Researcher: The target is protein archease from Actinomycetota, or possibly one domain of it: MIRYEAIEHTADAGIRAYGSSLAGVFENCALGMMSLMIEAEGVEQRERVRIEAGGIDLEALLVAWLSEILFRVEAEGWAFGDFQVDEISDTSVSGSGIGERLDPEKHGVKMEIKAATYHMLEVGEKDGHWSAQVIFDV

The starting minibinder is: MDERERLERAARFFRRQKRRFRRKLRDAEGEGDDPDAREERRHLRRNIRHDEFMYRLYLAKLREYLAEQ

Predicted starting complex, target first:
């Protein structure tokens, strides 16, 4: 099963992510978001940064999860090459981003993502397979 | 970066997002009442509420931090 794929529609950028669990699809959606922004495969796994979020439902939770990651990237200068969710429910998530401080020459900046949006947002399970879809404001 | 600066930057980050979505919502309010236009305004409002909540959360964290110093 592929972990994620880019969505190209009009001027918007987005990700559709897949997983065999809710934790997995959150991890893969975060990795997909990073891969739109940088060459994430070149990020060394030097440090673990704790990331926690809450939401009233799964949609709000996904947006909150991605928003905390974006904050760490933009405001704290992190580049993440992997994510690990330790605990997740319908309304809370805790885990980590794994990576290093951003080096634009090493990591290859692709695009700026300004926000995760509720536009065409999906997160759910069918027949034991989880998927999520998020469109970003760029 | 120290904790005060981190909390201040977080609040500003979500405030900027909120302002950006507010501008998009203002632009979208001139686009009529077909179902697609109404749905666009609906999720812009959801994003605005999300960012307002996060802004207030980080301001509260900042106030708590300063009170402990």
């Amino acid at each position: 099963m592929i972990r994620y794929e880019a969505i190209e529609h009009t001027a918007d950028a987005g990700i559709r992510a897949y997983g065999s669990s809710l934790a997995g699809v959150f991890e893969n959606c975060a990795l997909g978001m990073m891969s739109l922004m940088i060459e994430a495969e070149g990020v060394e796994q030097r440090e673990r940064v704790r990331i926690e979020a809450g939401g009233i439902d799964l949609e709000a939770l996904l947006v909150a999860w991605l928003s905390e990651i974006l904050f760490r990237v933009e405001a704290e200068g992190w580049a993440f090459g992997d994510f690990q969710v330790d605990e997740i429910s319908d309304t809370s998530v805790s885990g980590s981003g794994i990576g290093e401080r951003l080096d634009p020459e090493k990591h290859g900046v692709k695009m700026e993502i300004k926000a995760a949006t509720y536009h065409m947002l999906e997160v759910g399970e069918k027949d034991g397979h989880w998927s999520a879809q998020v469109i970003f404001d760029v | 970066m120290d904790e005060r600066e981190r909390l201040e930057r977080a609040a500003r980050f979500f405030r900027r997002q909120k302002r950006r979505f507010r501008r998009k919502l203002r632009d979208a309010e001139g686009e009529g009442d077909d179902p697609d236009a109404r749905e666009e305004r609906r999720h812009l409002r959801r994003n605005i509420r999300h960012d307002e909540f996060m802004y207030r959360l980080y301001l509260a964290k900042l106030r708590e931090y300063l009170a402990e110093q």

Modeller: All the structures and binding effects discussed here are computed, and none is measured.

Researcher: The first mutant combines R20→H and N47→E in the binder. R20 forms a salt bridge with target D137, and N47 hydrogen-bonds to the target backbone at A116 and Y118. What happens?

Modeller: The pair is predicted to destabilize the complex severely, leaving no reliable binding mode. Histidine is shorter than arginine and mostly neutral, while glutamate lacks asparagine's hydrogen-bond donor, so either mutation could be responsible.

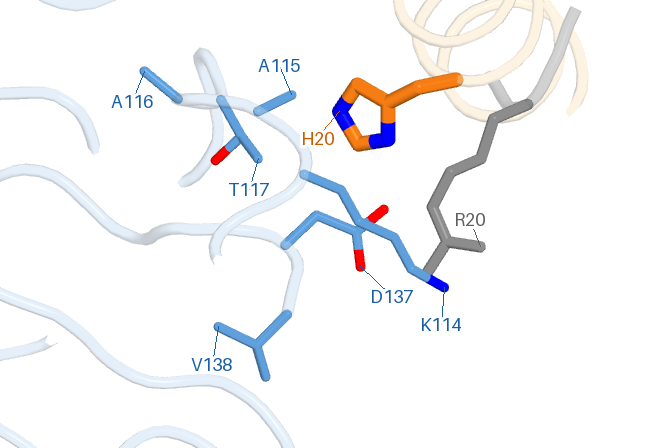
Binder R20→H near target K114, D137 and V138, with the old side chain gray, the new one orange and target residues blue. In every panel, a dashed line is a polar contact in that particular model; the text counts only contacts that most of the models share.

Researcher: What about R46→F, in the binder's second helix? The arginine pairs with target E59 and lies against Y118.

Modeller: The calculation strongly disfavors it. Phenylalanine still meets Y118 but loses the salt bridge, and a rigid, nonpolar ring may fit poorly beside the acidic E59.

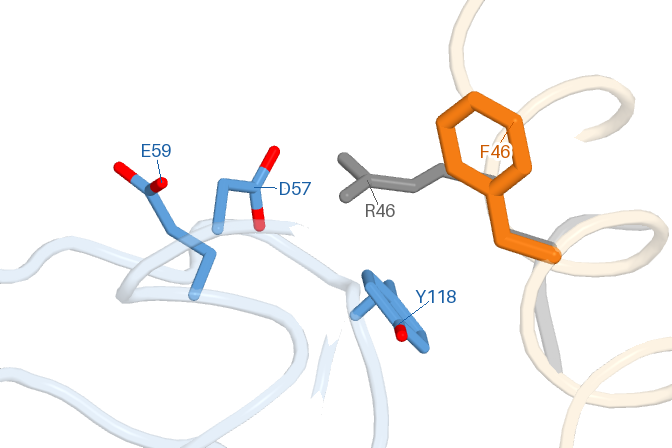
Binder R46→F with target D57, E59 and Y118.

Researcher: Suppose R46→Y comes with F13→I. F13, in the binder's first helix, rests against target L70, F71 and E74.

Modeller: Binding is predicted to be greatly impaired, and the binder cannot be placed with confidence. Position 46 again receives a ring, while position 13 loses one, and their effects cannot be separated.

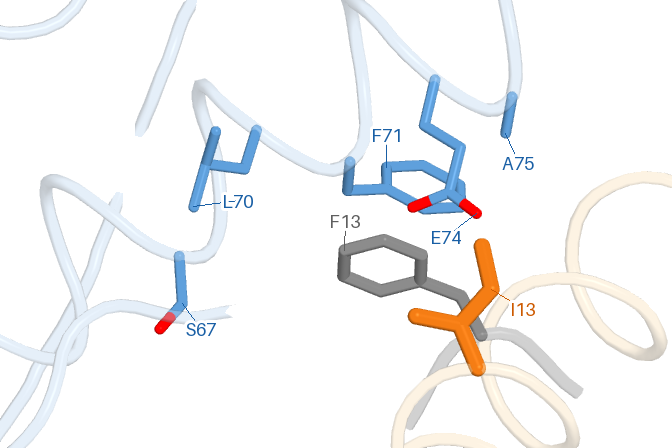
Binder F13→I with target L70, F71 and E74.

Researcher: And N47→E with R6→I? Binder R6 forms a salt bridge with target E76 but sits near the positively charged R72.

Modeller: This mutant is heavily disfavored too, with no dependable placement. It shares N47→E with the first mutant, which casts suspicion on the glutamate without isolating it.

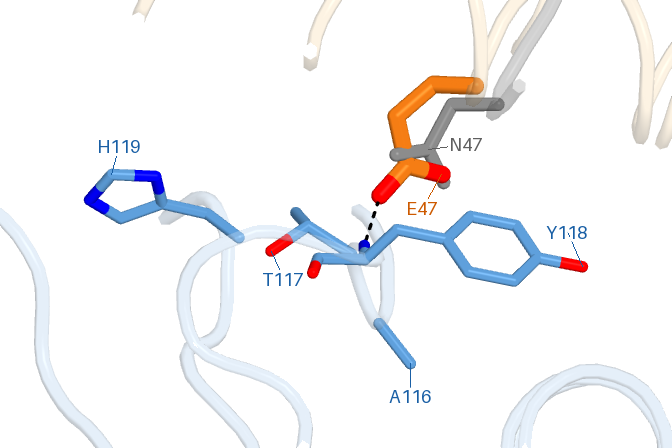
Binder N47→E with target A116, T117, Y118 and H119.

Researcher: Binder M54, in the second helix, only grazes target E68. How does M54→L fare?

Modeller: It is predicted to stabilize the complex and becomes the best design so far. Leucine just brushes target S67 and E68, so the contacts explain little. Its lower flexibility may help.

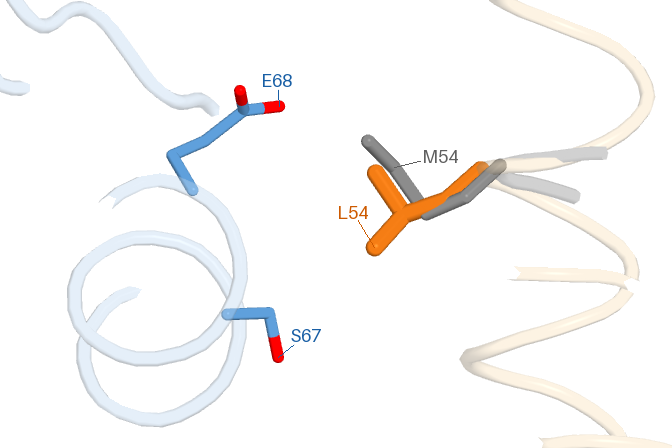
Binder M54→L with target S67 and E68.

Researcher: On that background, take L54→K with H43→S. Binder H43 touches target Y118 and hydrogen-bonds to H119.

Modeller: Predicted binding is about the same, so neither is kept. Lysine gains a salt bridge to target E68, while serine loses the H119 bond and binder Q17 loses one to the target's K114 backbone. Gains and losses may cancel.

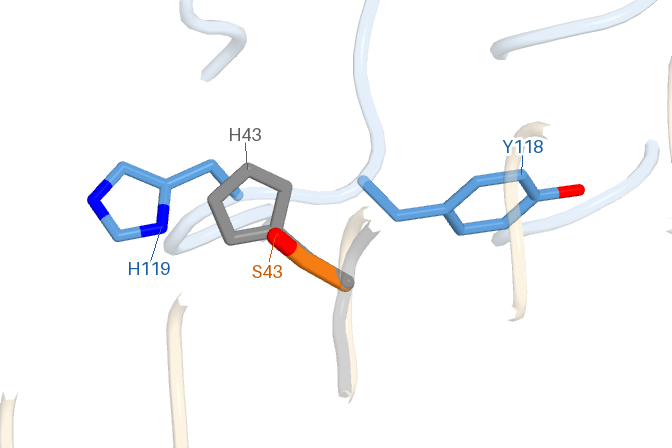
Binder H43→S with target Y118 and H119.

Researcher: What does N47→L do alone? Besides its backbone bonds, the asparagine nestles against target T117 and Y118.

Modeller: A large destabilization is predicted. Leucine still touches both, but its side chain cannot hydrogen-bond, and the bonds from binder Q17 and H43 also disappear. With size roughly preserved, the missing amide is the likely cause.

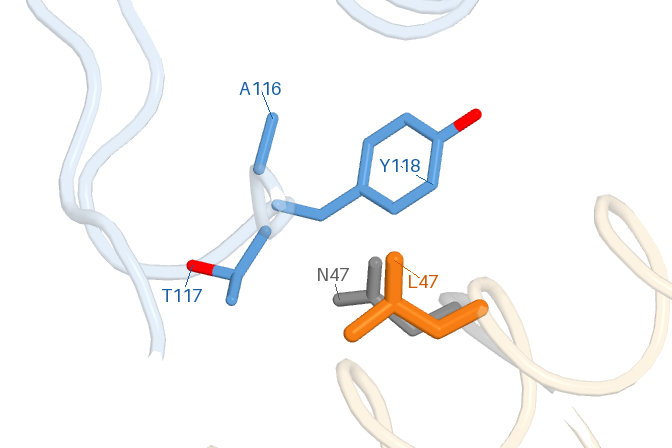
Binder N47→L with target A116, T117 and Y118.

Researcher: Binder A10, in the first helix, sits against target F71. What about A10→G?

Modeller: The calculation favors it, and it joins L54 in the best design so far. Glycine hardly reaches F71, but binder Y58 now contacts that ring. Glycine usually weakens a helix, yet here removing the methyl group may let the partners settle together differently.

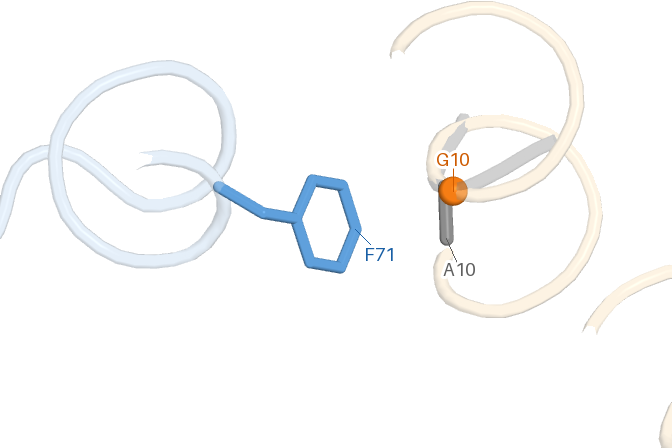
Binder A10→G with target F71.

Researcher: Next is F21→L, further along that helix. The binder's ring covers target A115, T117 and D137.

Modeller: This is predicted to impair binding sharply. Leucine keeps only a faint contact with D137, and binder R20 loses its hydrogen bond to the target's V138 backbone. The patch seems to need a broad ring more than just a hydrophobic residue.

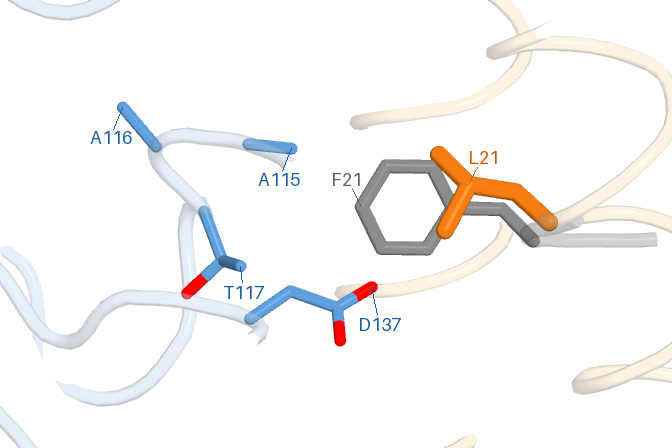
Binder F21→L with target A115, T117 and D137.

Researcher: How about H43→N with H50→V? Binder H43 hydrogen-bonds to target H119, while H50 lies against target V63 and A64 and hydrogen-bonds to Y118.

Modeller: Together they are predicted to improve binding, and both enter the best design so far. N43 touches only Y118, while V50 contacts A60, V63, A64 and Y118. Binder L54 now reaches target A64, and binder Y58 bonds to target R72. Valine plausibly suits this largely nonpolar patch enough to offset the lost hydrogen bonds, though neither mutation can take sole credit.

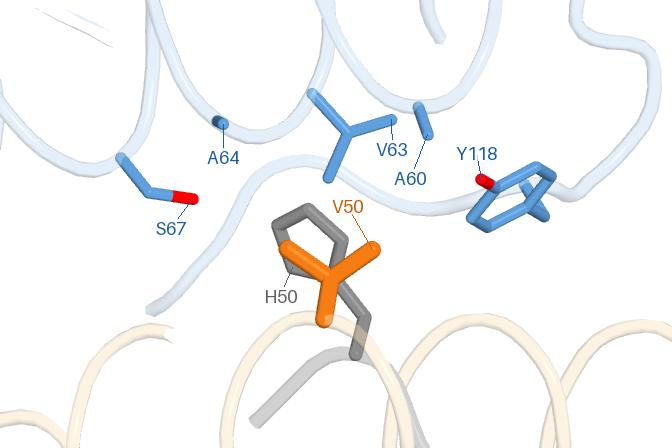
Binder H50→V with target A60, V63, A64 and Y118.

Researcher: Binder R46 still pairs with target E59 and touches Y118. What does R46→N do?

Modeller: The predicted stability is essentially unchanged, and R46 stays. Asparagine keeps the Y118 contact without the salt bridge, while binder R6 regains one with target E76. The E59 bridge looks dispensable in this background, so phenylalanine's earlier penalty may owe more to its bulk or nonpolar character.

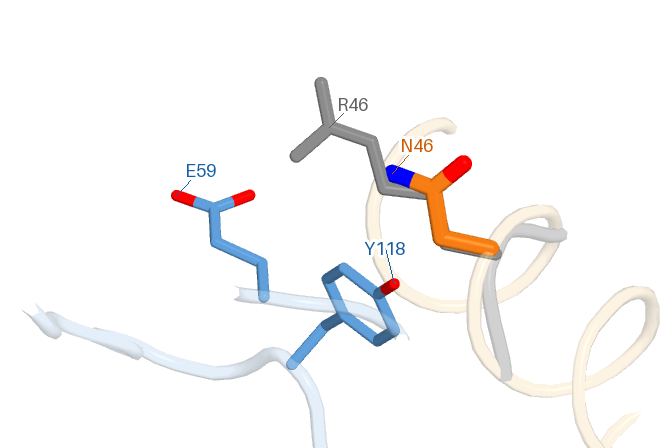
Binder R46→N with target E59 and Y118.

Researcher: And R6→Q? In the best design so far, this binder arginine touches target F71 and E76, close to R72.

Modeller: The calculation is indifferent, so it is not adopted. Glutamine keeps both contacts, hydrogen-bonds to E76 and removes the like charge near R72. A positive charge appears unnecessary here.

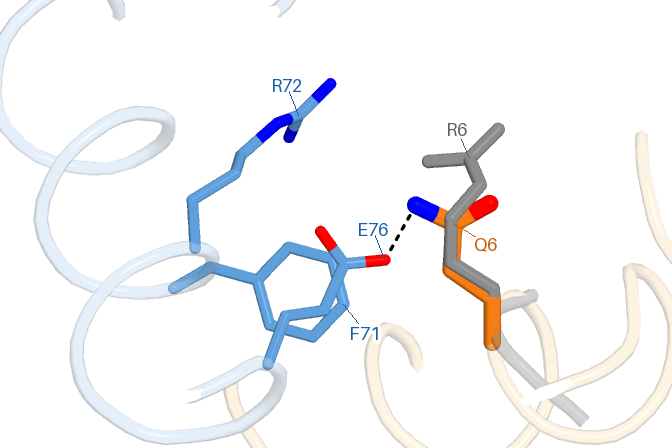
Binder R6→Q with target F71, R72 and E76.

Researcher: Consider F14→Y with R46→K. Binder F14 lies across target S67, E68 and F71, and R46 has its bridge to target E59.

Modeller: There is little predicted change, and both are set aside. Tyrosine hydrogen-bonds to E68 and to the backbone at S67 and E68, but leaves F71. Lysine touches Y118 without bridging to E59, and binder V50 slips off target V63 and A64. The new polar bonds may simply compensate for lost packing.

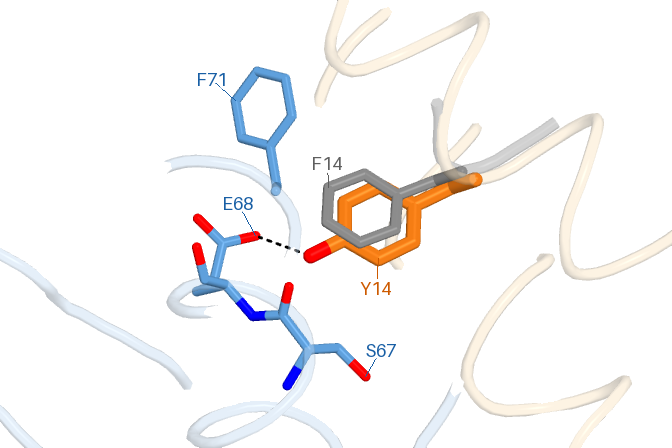
Binder F14→Y with target S67, E68 and F71.

Researcher: Binder R9 touches target F71 and hydrogen-bonds to the backbone of A75. How does R9→K compare?

Modeller: It comes out about level in the calculation, and R9 remains. Lysine preserves the F71 contact without the hydrogen bond, suggesting that this bond contributes little.

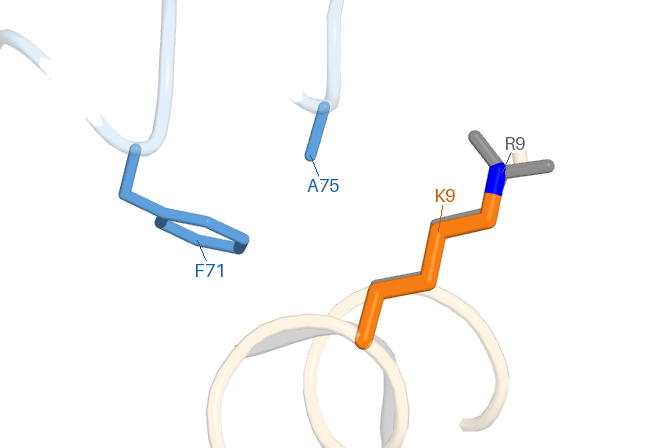
Binder R9→K with target F71 and A75.

Researcher: What about F13→I with R46→T? Binder F13 still rests on target L70, F71 and E74, and R46 on Y118 beside E59.

Modeller: The complex is predicted to be far less stable, with no trustworthy arrangement. Since position 46 tolerates asparagine, losing the F13 ring is the likelier cause. Still, F13→I is never seen alone, and the branched threonine could also strain its helix.

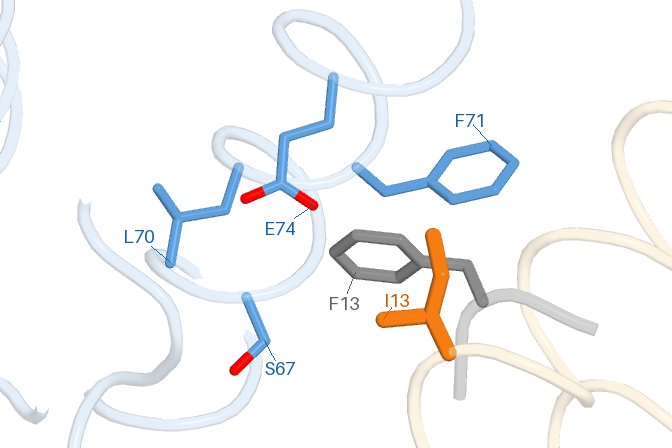
Binder F13→I with target S67, L70, F71 and E74.

Researcher: And N47→W, replacing the binder amide that bonds to the target backbone at A116 and Y118?

Modeller: It is strongly disfavored, and the binder finds no convincing position. Tryptophan is probably too large and cannot reproduce the amide's bonding geometry.

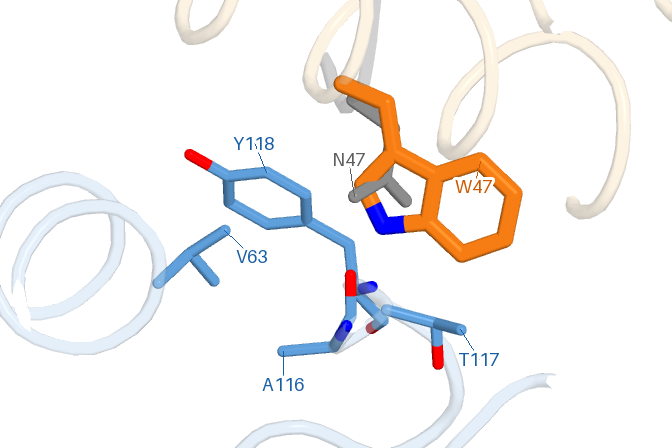
Binder N47→W with target V63, A116, T117 and Y118.

Researcher: Which design is best overall?

Modeller: The one carrying A10→G, H43→N, H50→V and M54→L. The calculation favors it far above the start and places its interface with confidence. Its sequence is: MDERERLERGARFFRRQKRRFRRKLRDAEGEGDDPDAREERRNLRRNIRVDEFLYRLYLAKLREYLAEQ

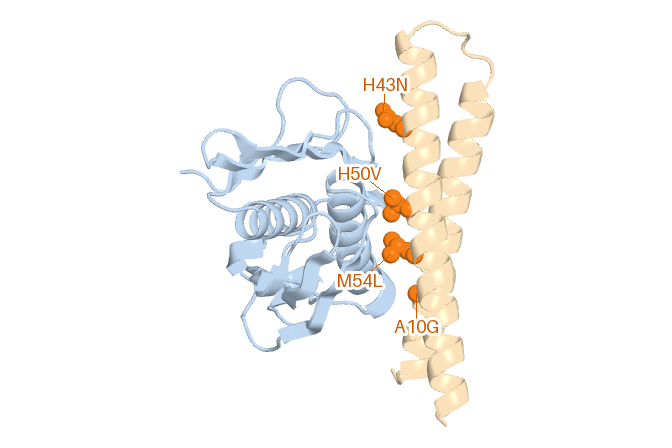
The final complex, with the target pale blue, the binder pale orange and side chains that differ from the start as orange spheres.

Researcher: What does this target want from a binder?

Modeller: The predictions favor asparagine at binder position 47, bonding to the target backbone at A116 and Y118. Every mutant replacing it, whether with an acidic, aliphatic or aromatic residue, is strongly disfavored. They also favor phenylalanine at 21, over target A115 and T117, and probably at 13, against target L70 and F71. Smaller aliphatic side chains are best avoided at both.

Near target A60, V63 and A64, the favored design has valine at 50 and leucine at 54, although valine's benefit is seen only together with N43. Glycine is preferred to alanine at 10, beside target F71. Binder R20 and K24 pair with target D137, but their individual value is unresolved.

Binder positions 6, 9 and 46 accept some other polar side chains with little predicted effect, though an aromatic ring at 46 is best avoided. Overall, the predictions favor keeping the N47 amide and well-fitted nonpolar contacts over adding polar bonds elsewhere.